# Mutating a minibinder against FliT

The target is the bacterial flagellar protein FliT.

Target sequence: MSSSLKESLSRLAACYNLYADRLVSWISSVESAKDIDKVISSLSELETEFIDKAKMLGEEVEAKRIEIRKNEEKNIKLYDAVISVGAEQEFNEASSAVHQVAALRVSALREMEKIKEKIRLEILKNNSARTLNKKYNRNERKGRRVDGKI

Starting binder sequence: MSDKEALKKIEKLEIEYLGFLKTILPLMDQFSHVDKNDEKTKKLYKQLKEAIKKYKKEKKKFEKEEK

All structures and binding effects here come from computation, and none has been tested by experiment.

## 1. K9E and E14M

Problem: The starting binder is the first reference. How do K9E and E14M, in its first helix, affect binding?

Solution: Predicted binding is essentially unchanged, so neither is kept. Glu9 rests on the target's Ile40 as lysine did. Met14 still touches FliT's Met112 but gives up a salt bridge to Lys116 while removing a negative charge near Glu113, effects that may cancel.

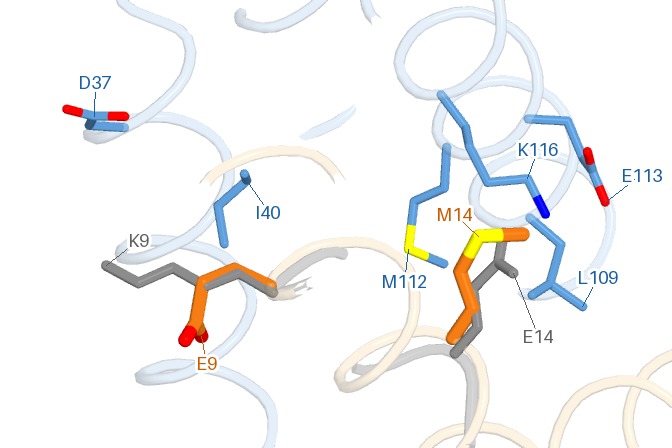
E14M and K9E near FliT's Ile40, Met112, Glu113 and Lys116, with old side chains gray, new ones orange and target residues blue. These views use one predicted model apiece and draw its polar contacts as dashes; the discussion ignores those that don't recur across predictions.

## 2. Y45I and Y55Q

Problem: What happens when Y45I and Y55Q replace two tyrosines in the second helix?

Solution: The mutant is a comparable predicted binder, and the reference stays. Tyr45 only grazed the target's His99, and isoleucine makes no lasting contact. Gln55 gives up tyrosine's packing against FliT's Leu109, although binder Phe62 now reaches target Arg120. Neither tyrosine appears essential.

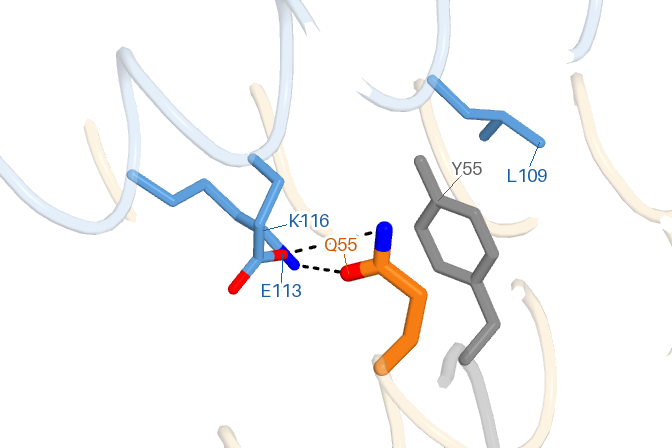
Y55Q near FliT's Leu109, Glu113 and Lys116, with the old binder overlaid on the new pose.

## 3. L7S and Y17W

Problem: How does the first helix respond to L7S and Y17W?

Solution: Predicted binding is reduced, and both are discarded. Ser7 loses leucine's contact with the target's Lys116. Trp17 keeps tyrosine's hydrogen bonds to FliT's Glu47 and Arg105 but exchanges Met112 for Ala108. Lost nonpolar packing at either position could be responsible.

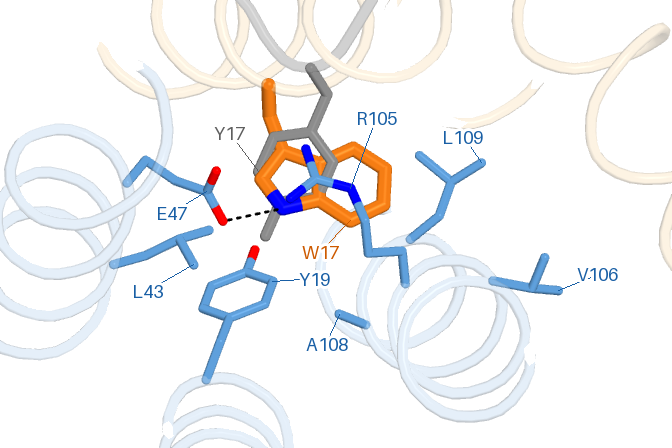
Y17W among FliT's Leu43, Glu47, Arg105, Ala108 and Leu109.

## 4. K4M and F31M

Problem: K4M and F31M put methionine at opposite ends of the first helix. What follows?

Solution: The predicted effect is neutral, and the reference stands. Met4 packs against the target's Ile123, which lysine only brushed. Met31 loses FliT's Leu9 but retains Leu78, Phe91, Ala94, Ser95 and Val98, suggesting that this largely hydrophobic pocket accepts a flexible nonpolar chain.

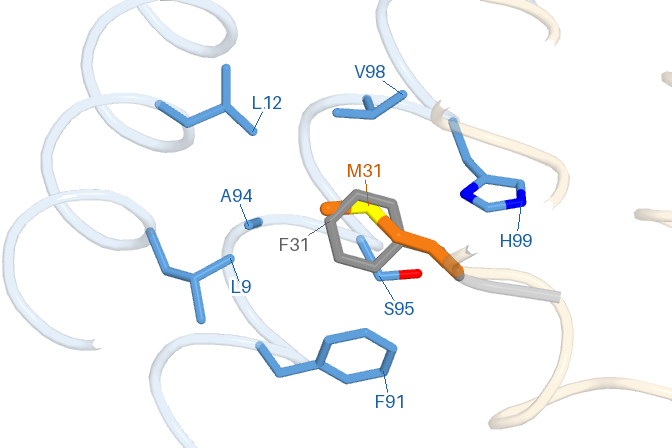
F31M beside FliT's Leu9, Phe91, Ala94, Ser95 and Val98.

## 5. E14R and L21R

Problem: What do E14R and L21R, two arginines midway along the first helix, do?

Solution: They make a poorer predicted binder and are dropped. Arg14 forms a salt bridge with the target's Glu113 but now faces a like charge in Lys116. Arg21 loses leucine's contact with FliT's Arg105, and binder Tyr17 and Phe20 shed some packing. Extra positive charge may be unwelcome here, though the two mutations cannot be separated.

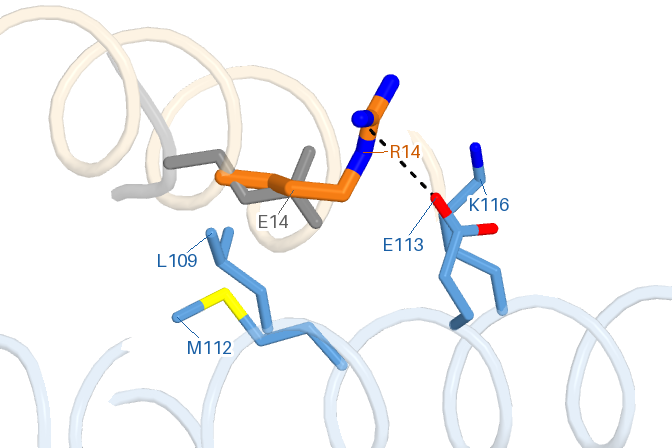
E14R near FliT's Met112, Glu113 and Lys116.

## 6. K4A and T41N

Problem: Does combining K4A in the first helix with T41N in the second matter?

Solution: Predicted binding stays level, so neither is adopted. Alanine, like lysine, hardly reaches the target's Ile123. Asn41 sits more firmly against FliT's His99 than threonine did, with no evident benefit.

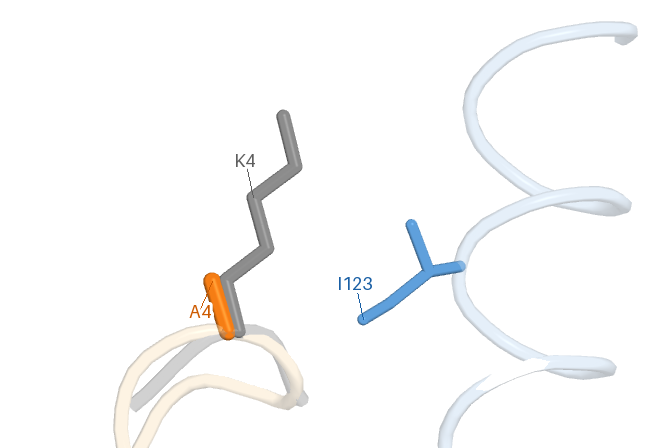
K4A near FliT's Ile123.

## 7. L21V and F31E

Problem: How does the binder fare with L21V and F31E in its first helix?

Solution: The predicted effect is negative, and the reference remains. Val21 loses contact with the target's Arg105. Glu31 hydrogen-bonds to FliT's Ser95 and still touches Phe91, but abandons Leu9, Leu78, Ala94 and Val98. A carboxylate is costly to bury among nonpolar residues, making F31E the likelier cause, though it is not tested alone.

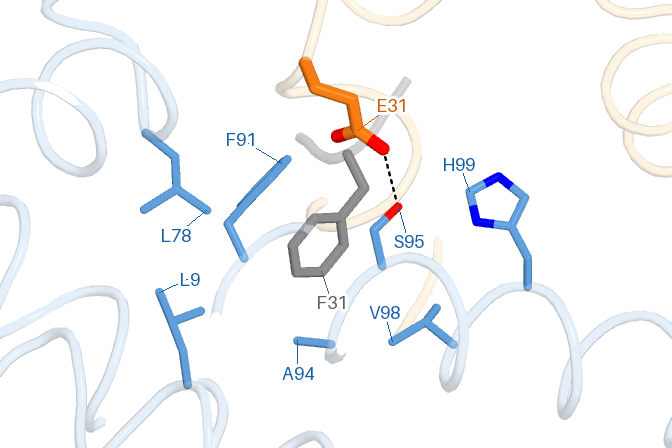
F31E beside FliT's Leu9, Leu78, Phe91, Ser95 and Val98.

## 8. D3N

Problem: D3N removes a charge near the binder's N-terminus. What is the result?

Solution: Predicted binding is about the same, and D3N is left out. Asparagine avoids aspartate's like-charge encounter with the target's Glu122 and keeps Ile123, but loses Ile119. Binder Phe20 also loses some packing. Removing this charge is apparently not enough to help.

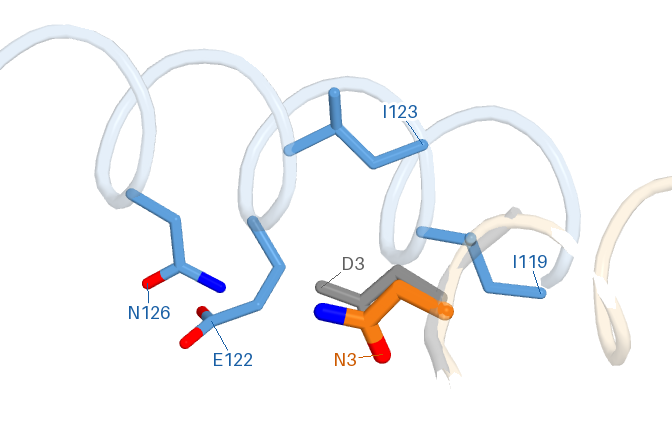
D3N near FliT's Ile119, Glu122 and Ile123.

## 9. T23Y and D35F

Problem: What comes of T23Y in the first helix and D35F in the loop between the helices?

Solution: Predicted binding is improved, and this mutant becomes the reference. Tyr23 lies against the target's Lys55, which threonine scarcely reached. Asp35 had no stable partner, whereas Phe35 covers FliT's Ser95, Ser96 and His99. Either ring, or both, may help by burying more surface, despite the loss of binder Gln30's hydrogen bond to target Glu62.

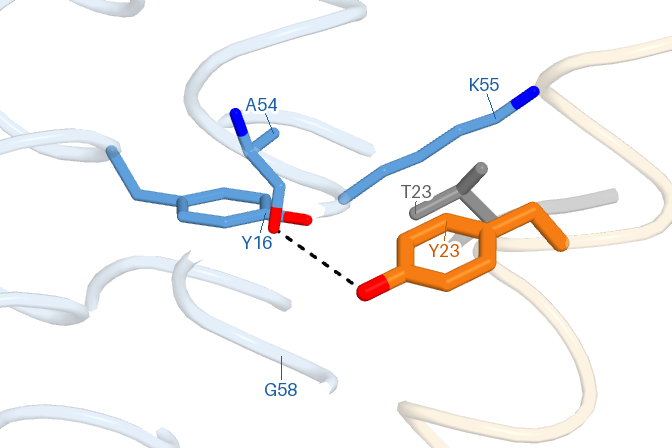
T23Y near FliT's Tyr16, Ala54, Lys55 and Gly58.

## 10. Y23F

Problem: What is the effect of Y23F, which takes the hydroxyl off that tyrosine?

Solution: There is no clear change in predicted binding, so Tyr23 stays. Phenylalanine also rests on the target's Lys55. An aromatic ring can pack along lysine's hydrocarbon stem, and the hydroxyl seems dispensable.

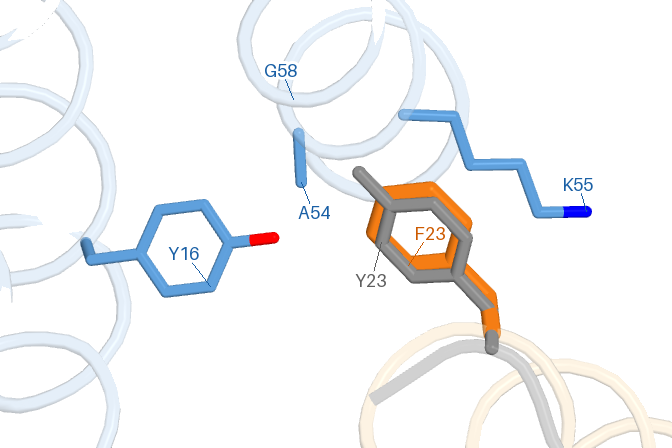
Y23F beside FliT's Lys55.

## 11. A6F and E14M

Problem: How do A6F and E14M behave together in the first helix?

Solution: The pair yields a poorer predicted binder and is set aside. Phe6 presses against the target's Asp37 and Ile119, which alanine only skimmed, while binder Met1 loses Asp37. Met14 again forfeits the salt bridge to FliT's Lys116. E14M was tolerated alongside K9E, so crowding by Phe6 is plausible, but the reference has also changed since then.

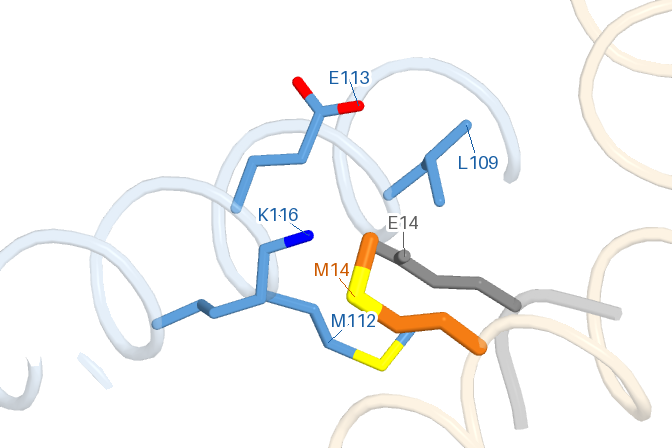
E14M near FliT's Leu109, Met112, Glu113 and Lys116.

## 12. F31M

Problem: What does F31M do on its own in the current reference?

Solution: It leaves predicted binding effectively unchanged, and Phe31 is retained. Methionine loses the target's Leu9 and Leu12 but keeps the rest of the pocket and a backbone hydrogen bond to Ser95. Set beside the glutamate mutant, this suggests that nonpolar bulk matters more than aromaticity.

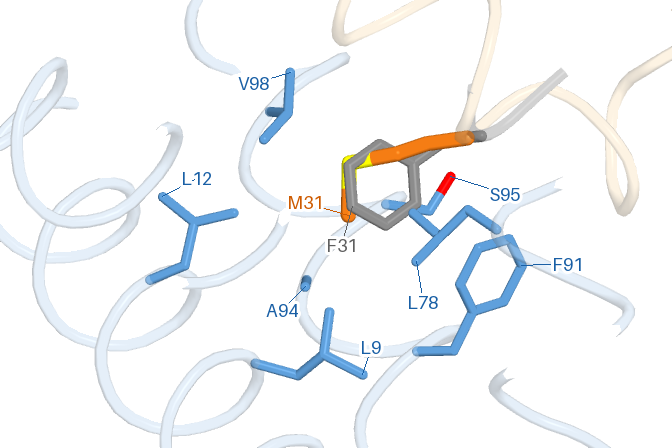
F31M among FliT's Leu9, Leu12, Leu78, Phe91 and Val98.

## 13. I24L and H33W

Problem: What changes with I24L in the first helix and H33W in the loop?

Solution: The predicted effect is negligible, and neither carries forward. Leu24 keeps the target's Ala102 and swaps Val98 for Tyr16. Trp33 meets FliT's Tyr79 just as histidine did, so the larger ring finds no new partner.

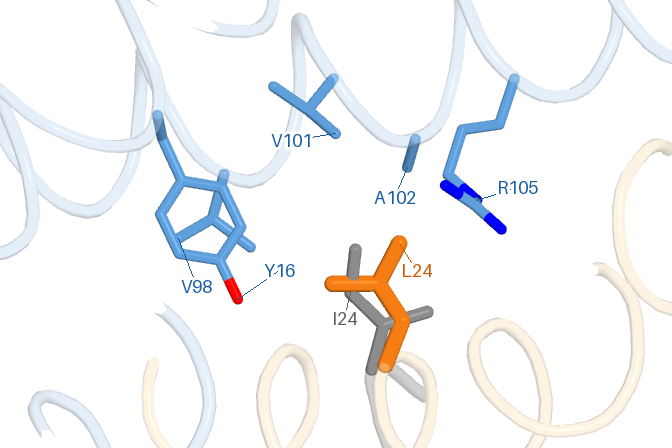
I24L near FliT's Tyr16, Val98 and Ala102.

## 14. V34G

Problem: V34G removes a side chain from the loop. How is binding affected?

Solution: The predicted effect is positive, and the reference now includes V34G. Glycine loses valine's contact with the target's Phe91, but binder His33 takes up that partner. Binder Gln30 regains its hydrogen bond to FliT's Glu62, and binder Leu27 reaches target Tyr16, while binder Ile24, Met28 and Phe35 lose some packing. Glycine's backbone freedom may let the loop settle differently, though the contacts alone do not explain the gain.

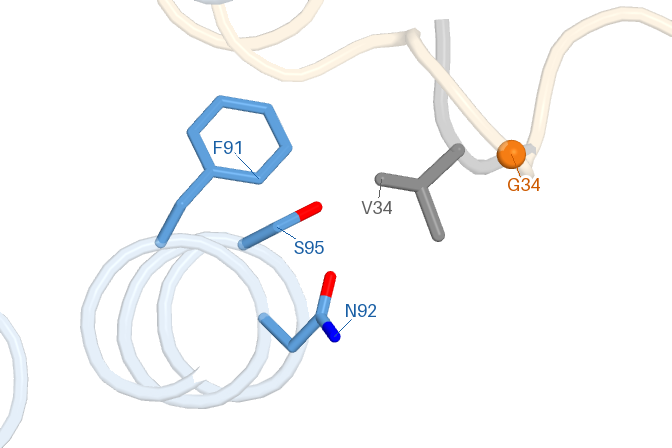
V34G near FliT's Phe91, Asn92 and Ser95.

## 15. D3W and L21S

Problem: What results from pairing D3W with L21S in the first helix?

Solution: This mutant is a better predicted binder and takes over as the reference. Asp3 touched the target's Ile123 and hydrogen-bonded to Asn126, but sat near the like-charged Glu122. Trp3 gives up that bond and spreads across FliT's Ile36, Ile119, Glu122 and Ile123. Ser21 loses leucine's contact with target Arg105. Since asparagine at position 3 made no difference, tryptophan's broad nonpolar face is a plausible explanation, although L21S may contribute.

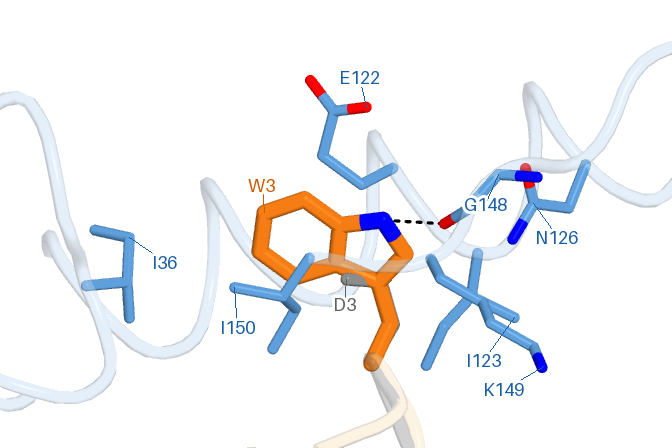
D3W near FliT's Ile36, Glu122, Ile123 and Asn126.

## 16. Y23Q

Problem: How does Y23Q, a polar amide in the first helix, compare with the reference?

Solution: Predicted binding is reduced, so tyrosine is kept. Gln23 does not hold tyrosine's contact with the target's Lys55, and binder Phe20 loses that partner too. As phenylalanine was tolerated, the ring appears to be what counts.

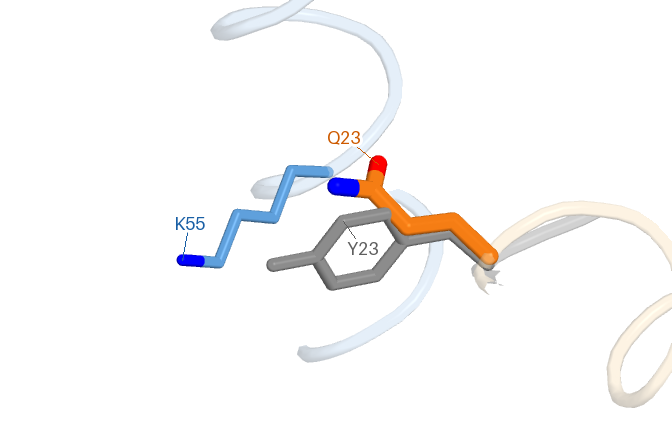
Y23Q near FliT's Lys55.

## The final design

The best design carries D3W, L21S, T23Y, V34G and D35F. It is a far better predicted binder than the starting design, and its interface is modeled with confidence.

Final binder sequence: MSWKEALKKIEKLEIEYLGFSKYILPLMDQFSHGFKNDEKTKKLYKQLKEAIKKYKKEKKKFEKEEK

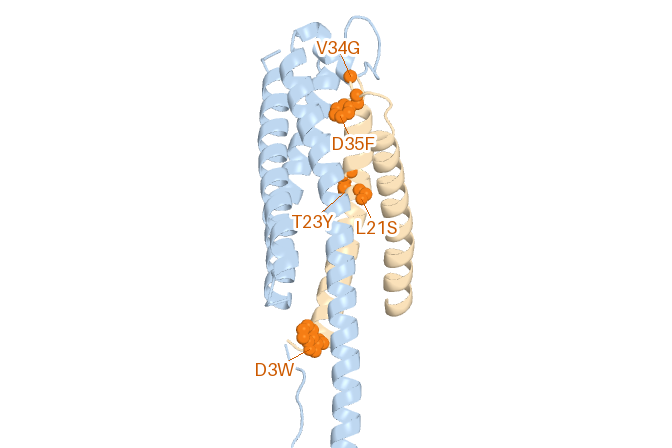
The final complex, with FliT pale blue, the binder pale orange and side chains that differ from the start as orange spheres.

## What FliT wants from a binder

The predictions favor a long first helix with large nonpolar side chains at both ends. Binder Trp3 covers FliT's Ile36, Ile119 and Ile123, while phenylalanine or methionine at position 31 fills the pocket around FliT's Leu78, Phe91 and Val98. Between them, binder Leu7, Ile10, Leu13, Tyr17 and Phe20 supply much of the packing, and Glu14 pairs with target Lys116. An aromatic ring is favored at position 23, against FliT's Lys55.

In the loop, the models prefer glycine at position 34. Binder Phe35 lies on FliT's Ser95 and His99, though its own contribution is not isolated. The second helix adds Leu44 and Gln47 around target Val106, and Lys54 opposite target Glu113. Position 21 need not touch the target.

The predictions disfavor glutamine at position 23. Less certainly, because each was tested only within a pair, they argue against glutamate at 31, phenylalanine at 6, serine at 7 with tryptophan at 17, and arginines at 14 and 21.